Client: The target is NusG, a transcription antitermination protein from a Bacteroidota bacterium.

Target sequence: MEKEKKWFAVYTAPKAEKKVSIRLEQQGIDHYLPVQKRLKQWSDRKKWVEEPLFRSYLFVHISEAHYYPVLNTHGVVKFISFGGTAASIPDFQIETIRRLLMESTDIEITMEDFTPGTPVEVIAGPLMGTLGELISFRGEKRIAVKIHTLDTSVLINIPEQFVAPLKDERKLALLDSLRTPKFVGRTRELG

Starting minibinder: QEEFDMDPGDFLFFFILFLVTLLIISSEEISEEEREEIERMFRAFERGNPREFFFLYQEFLRRQQ

Predicted complex (target, then binder):
């Protein structure tokens, strides 16, 4: 009767992510709200603040018995669903997110254009080996991975000591393939 | 423009999860089969086809285990 727990994503009301997390914990419902620490300026001091990685989303690890308790939690709007059924998320995906955040990485998705930067490689941390461009975006240095066909970039804050200028011609060619909507790594031309 | 078994915001959310996964696995050598799967997922997203994308994404993640 009782099925194994699976991961699902829920959509929350804006800025309700932490409140929903607390309410789920009070009910004993297994969940995960990925957060990143950011240093914020308050008046004449600075304070570390934890902010959700995915605004308005968090994950729950539940069986069917907890579907309605989760849905009825104040601040939860809906389960992320496909074809009217809550879409389960494999454990691997959750562990990938945990791995990314253990290295204190800051990620942003943007459709804004920016000036192309210096090619770099990540030389330390869980994103070691990632190729991108070191750019300055809103006063912060970031690694950009451009997805040309979507006019979309994934921006990642990585400590400067974790990146090095990319001079390897094979890796530079690979980086150029990312800019022409080709697959990362060894590539064939997209069809 | 949007063909929906899935809300557009939720579709974008899963695409972002896919990109996060690619960032992690890009530090490893990717097999030809994996490369072809990834190409199909990009095309499904470009076409705005959440049914095809979600099916391919679930299969891709299963193989990563």
């Amino acid at each position: 009767m009782e099925k194994e727990k699976k991961w699902f994503a829920v959509y929350t009301a804006p800025k309700a992510e932490k409140k929903v997390s607390i309410r789920l914990e009070q009910q004993g419902i297994d969940h995960y709200l990925p957060v990143q620490k950011r240093l914020k300026q308050w008046s004449d001091r600075k304070k570390w603040v934890e902010e959700p990685l995915f605004r308005s989303y968090l994950f729950v690890h539940i069986s069917e018995a907890h579907y309605y308790p989760v849905l009825n939690t104040h601040g939860v709007v809906k389960f992320i669903s496909f074809g009217g059924t809550a879409a389960s998320i494999p454990d691997f995906q959750i562990e990938t997110i945990r791995r990314l955040l253990m290295e204190s990485t800051d990620i942003e998705i943007t459709m804004e254009d920016f000036t192309p930067g210096t090619p770099v490689e990540v030389i330390a941390g869980p994103l070691m080996g990632t190729l991108g461009e070191l750019i300055s975006f809103r006063g912060e240095k970031r690694i950009a991975v451009k997805i040309h066909t979507l006019d979309t970039s994934v921006l990642i804050n990585i400590p400067e000591q974790f990146v090095a200028p990319l001079k390897d011609e094979r890796k530079l060619a690979l980086l150029d393939s990312l800019r022409t909507p080709k697959f990362v790594g060894r590539t064939r031309e997209l069809g | 423009q949007e063909e929906f078994d899935m809300d557009p915001g939720d579709f974008l959310f899963f695409f972002i999860l896919f990109l996060v996964t690619l960032l992690i696995i890009s530090s490893e050598e990717i097999s030809e089969e994996e490369r072809e799967e990834i190409e199909r997922m990009f095309r499904a997203f470009e076409r705005g086809n959440p049914r095809e994308f979600f099916f391919l994404y679930q299969e891709f993640l299963r193989r990563q285990q």

Where is the site?

Consultant: The binder's first helix lies across a largely hydrophobic surface including target Phe54, Tyr57 and Phe59, while its third helix meets target Phe82, Pro90 and Phe92. All structures and binding outcomes here are predictions, with no experiment behind them. Each variant is compared with the parent, the best design so far.

Client: What does binder glutamine 65 to arginine do? That terminal residue grazes target Phe92.

Consultant: Predicted affinity is essentially unchanged, so the parent stays. The arginine finds no lasting partner, suggesting the original contact matters little.

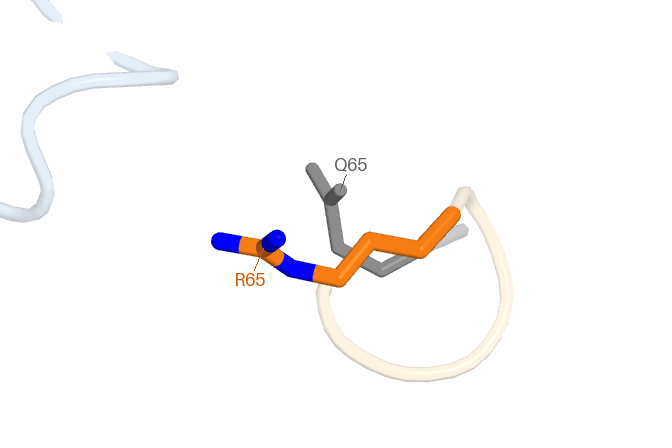
Glutamine 65 to arginine, with no target residue near enough to draw; close-ups show old side chains gray, new ones orange and target residues blue. Only one of the repeated predictions is pictured each time, with dashes for its possible hydrogen bonds; the discussion ignores those that don't recur across predictions.

Client: And aspartate 10 to histidine with glutamate 32 to aspartate? Binder Asp10 forms a salt bridge with target Lys78 and touches Ile80; binder Glu32 has no partner.

Consultant: The calculation disfavors the pair and cannot place the binder reliably. Losing the negative charge beside Lys78 is a plausible cause, though neither mutation is tested alone.

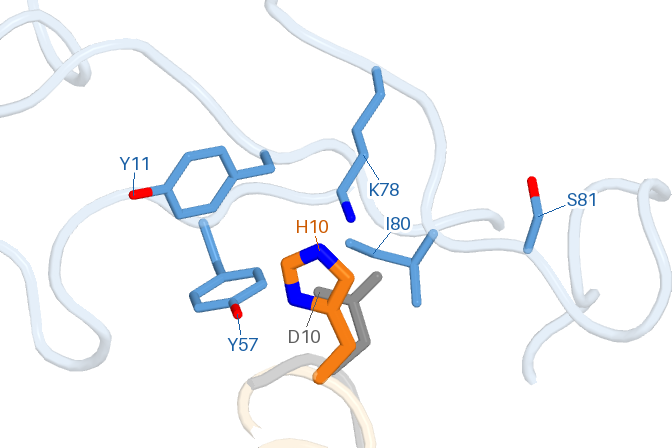
Aspartate 10 to histidine, overlaid on the parent's pose near target Tyr57, Lys78 and Ile80.

Client: What about phenylalanine 14 to leucine, where the binder's ring rests against target Ile80?

Consultant: Predicted affinity rises, and this becomes the parent. Leucine makes no stable contact, but the binder shifts: its Ile25 reaches target Phe92, while its Gly9 loses a hydrogen bond to target Tyr57. The smaller side chain may let the helix settle better.

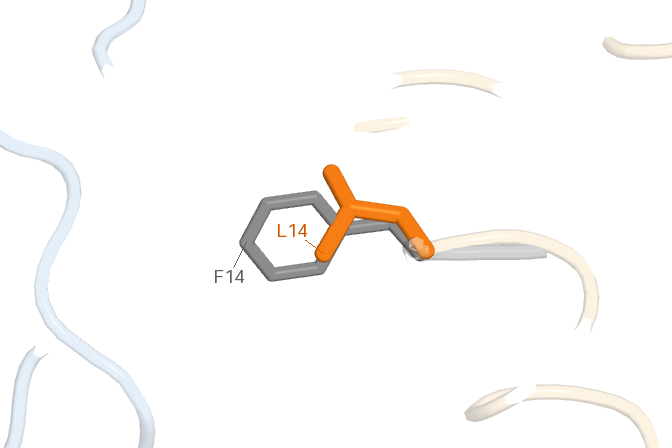
Phenylalanine 14 to leucine, with no target residue near enough to draw.

Client: Aspartate 5 to asparagine with phenylalanine 13 to tyrosine? Binder Asp5 touches target Phe82 and shares a backbone hydrogen bond with Gly83. Binder Phe13 nestles among target Phe54, Tyr57, Phe59 and Ile80.

Consultant: Together they are predicted to weaken binding greatly, and no trustworthy pose emerges. Burying a hydroxyl in that hydrophobic pocket is probably costly, although the asparagine may contribute.

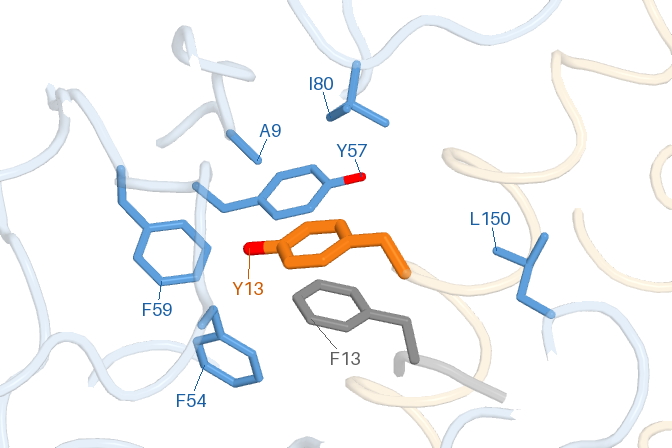
Phenylalanine 13 to tyrosine, among target Phe54, Tyr57, Phe59 and Ile80.

Client: How about serine 27 to glutamate with leucine 61 to valine? Binder Ser27 has no partner, and Leu61 lies against target Pro90 and Phe92.

Consultant: The pair is favored by the calculation and carried forward. Valine keeps both contacts and adds target Gln93, while binder Leu17 gains a backbone hydrogen bond to Gln93. Closer seating may outweigh the new glutamate's unfavorable proximity to target Glu103, but the credit cannot be divided.

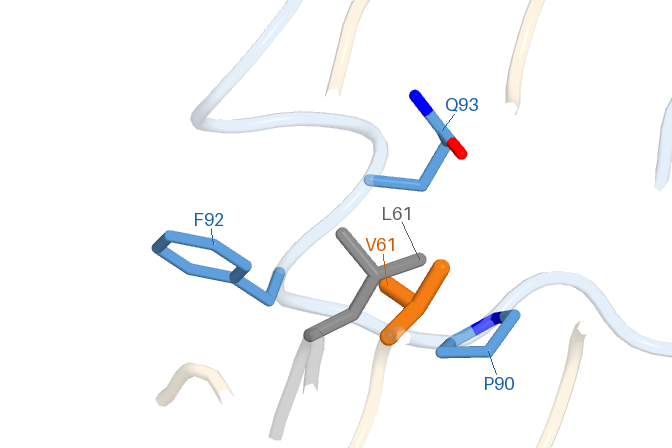
Leucine 61 to valine, beside target Pro90, Phe92 and Gln93.

Client: Serine 26 to alanine with glycine 48 to glutamine? Binder Ser26 touches target Pro126; Gly48 sits in a loop without target contacts.

Consultant: Predicted affinity falls. Neither new residue engages the target, and the binder moves, drawing its Val20 and Thr21 off target Thr96. Either the lost proline contact or reduced loop flexibility could be responsible.

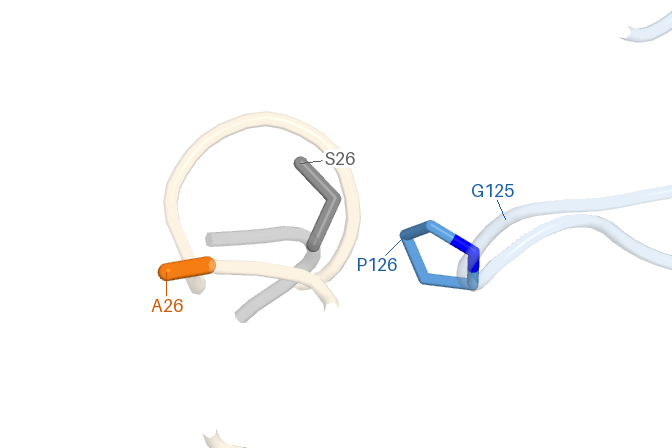
Serine 26 to alanine, near target Gly125 and Pro126.

Client: Proline 8 to aspartate with phenylalanine 54 to alanine? Binder Pro8 has no partner, while binder Phe54 covers target Phe82 and Ala87.

Consultant: The calculation strongly disfavors this variant. The aspartate reaches target Leu150, but the alanine retains only Phe82, and binder Leu17 loses target Phe54 and Phe59. Removing the ring likely leaves a gap, though a charge beside leucine may also hurt.

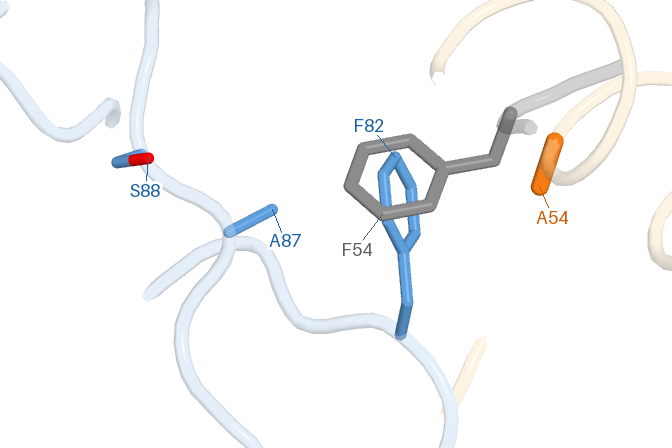
Phenylalanine 54 to alanine, beside target Phe82, Ala87 and Ser88.

Client: What if phenylalanine 54 to leucine comes with glutamate 46 to lysine? Binder Glu46 leans on target Leu174.

Consultant: Predicted affinity drops steeply. The lysine only brushes target Leu178 and Phe183, and the leucine keeps Phe82 but misses Ala87. Both replacements of binder Phe54 lose that contact, suggesting the ring's reach matters, though each has a companion mutation.

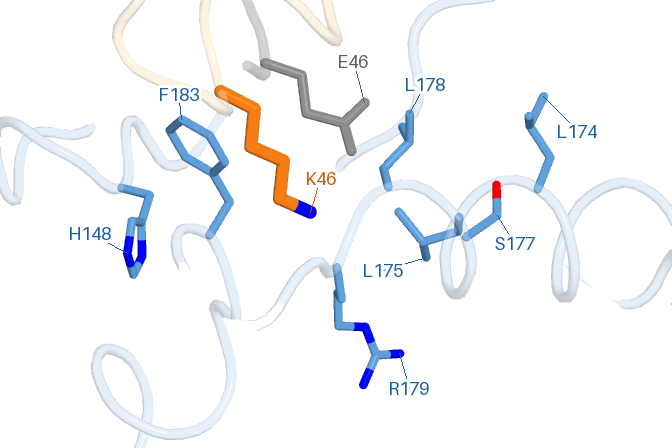
Glutamate 46 to lysine, near target Leu174, Leu178 and Phe183.

Client: Leucine 17 to glutamine with phenylalanine 42 to tyrosine? Binder Leu17 contacts target Phe54, Phe59 and Gln93; binder Phe42 skims target Leu127 and Thr130.

Consultant: This is predicted to weaken binding severely, leaving the pose uncertain. A polar amide against aromatic rings is the likelier culprit, but the tyrosine cannot be excluded.

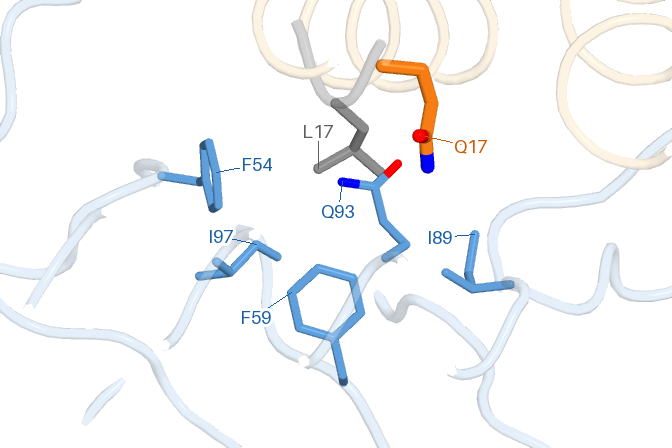
Leucine 17 to glutamine, overlaid on the parent's pose near target Phe54, Phe59 and Gln93.

Client: Phenylalanine 4 to glutamate with isoleucine 24 to valine? Binder Phe4 has no partner; Ile24 meets target Thr96, Arg99 and Leu100.

Consultant: Predicted affinity holds about level, and the parent is retained. The glutamate remains unengaged, while valine keeps Thr96 and Arg99 but loses Leu100. A slightly smaller hydrophobic residue seems tolerable here.

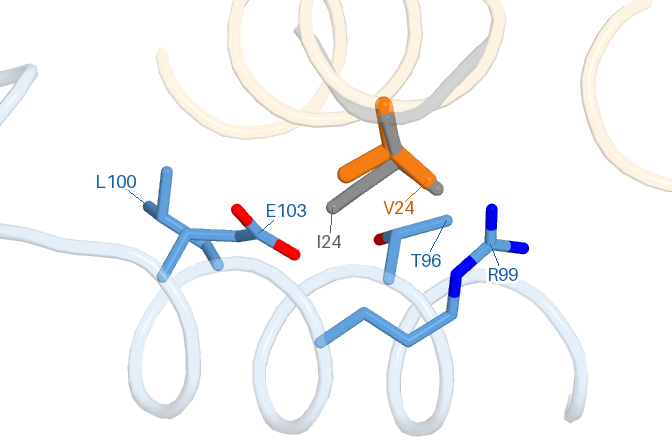
Isoleucine 24 to valine, near target Thr96, Arg99 and Leu100.

Client: Leucine 19 to methionine with glutamine 58 to methionine? Binder Leu19 lightly touches target Leu127 and Ile156, and binder Gln58 hydrogen-bonds to target Ser88, including its backbone.

Consultant: The pair is disfavored by the calculation. Binder Met19 finds no partner, and Met58 lies against target Pro90. That nonpolar contact probably cannot repay the lost hydrogen bonds.

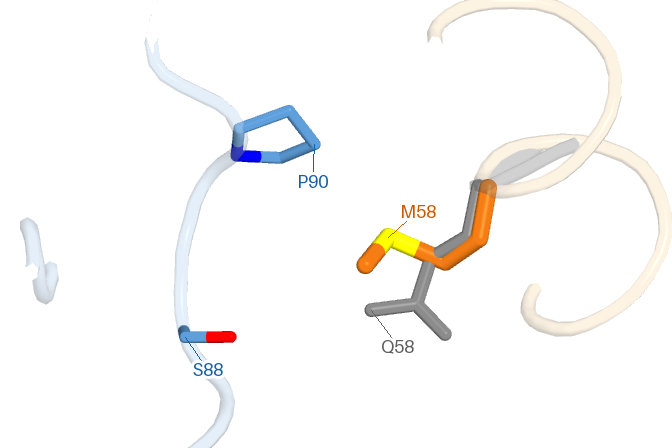
Glutamine 58 to methionine, beside target Ser88 and Pro90.

Client: Proline 8 to glutamine with glycine 9 to asparagine? Binder Pro8 makes no contact, and Gly9 just reaches target Tyr57.

Consultant: These are predicted to strengthen binding, giving a new parent. The glutamine stays free, but the asparagine hydrogen-bonds to target Thr149 and touches Leu150. Binder Ile16 and Leu19 also gain target Thr152 and Val145, respectively. The amide may anchor the helix's start, though replacing proline could matter too.

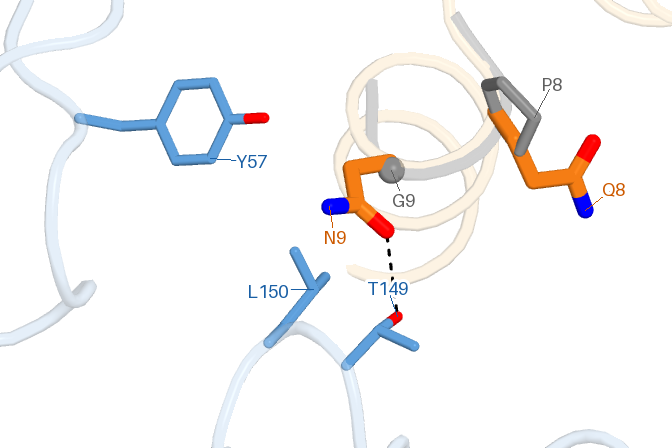
Glycine 9 to asparagine and proline 8 to glutamine, near target Tyr57, Thr149 and Leu150.

Client: Glutamine 58 to arginine with glutamine 64 to leucine? Binder Gln58 bonds to target Ser88, and binder Gln64 rests against target Phe92.

Consultant: Predicted affinity falls sharply. Leucine still meets Phe92, but arginine only grazes Ser88. As with methionine, the hydrogen bonds disappear, which may account for some of the loss.

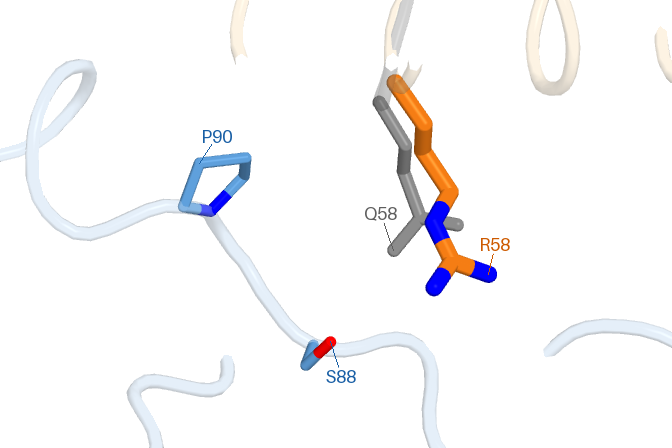
Glutamine 58 to arginine, near target Ser88 and Pro90.

Client: And glutamine 64 to leucine alone, beside that same target Phe92?

Consultant: It is strongly disfavored by the calculation, so the previous drop need not come from arginine. Leucine keeps Phe92, yet binder Leu12 and Ile16 lose target Ile147 and Thr152, respectively. The local contact does not explain the penalty.

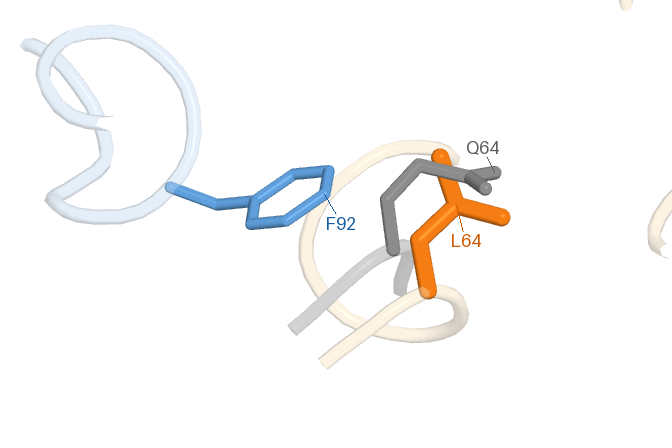
Glutamine 64 to leucine, beside target Phe92.

Client: What about glutamine 64 to leucine with glutamate 3 to aspartate? Binder Glu3 has no target partner.

Consultant: Again, binding is predicted to weaken greatly. The aspartate contacts nothing and leucine keeps target Phe92, while the first helix loses target Thr152, Val145 and Thr96. The leucine alone suffices for a large drop.

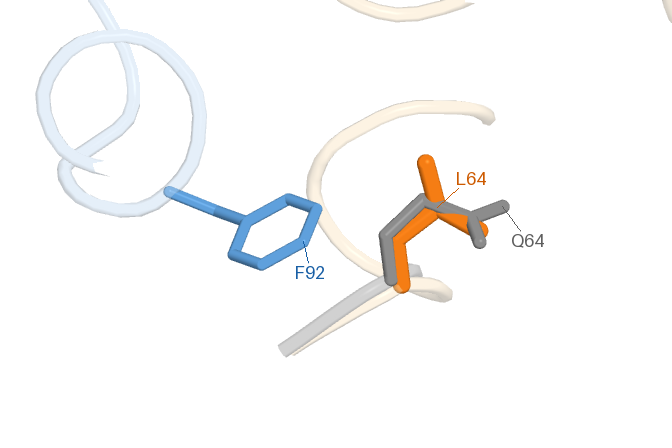
Glutamine 64 to leucine, beside target Phe92, in the variant that also carries glutamate 3 to aspartate.

Client: Which design comes out best?

Consultant: The one combining phenylalanine 14 to leucine, serine 27 to glutamate, leucine 61 to valine, proline 8 to glutamine and glycine 9 to asparagine. Its interface is confidently modelled, and its predicted binding is far better than the start's.

Final sequence: QEEFDMDQNDFLFLFILFLVTLLIISEEEISEEEREEIERMFRAFERGNPREFFFLYQEFVRRQQ

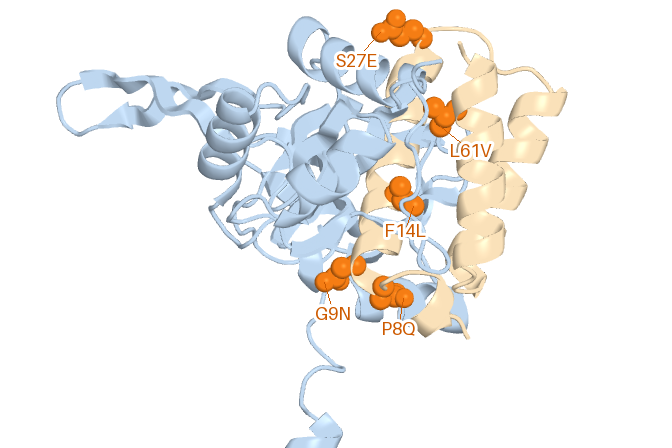
The final complex, with the target pale blue, the binder pale orange and mutated side chains as orange spheres.

Client: What does this target want from a binder?

Consultant: The predictions favor a hydrophobic core: binder Phe13 and Leu17 against target Phe54 and Phe59, binder Phe54 over target Phe82 and Ala87, and compact aliphatic residues at binder positions 14 and 61. Around it, they favor polar anchors: binder Asn9 to target Thr149, binder Asp10 to target Lys78, and binder Gln58 to target Ser88. They argue against polar groups at binder positions 13 and 17, a smaller residue at 54, and leucine in place of Gln64. Most of this comes from paired mutations; the clearest single preferences are leucine at 14 and glutamine at 64.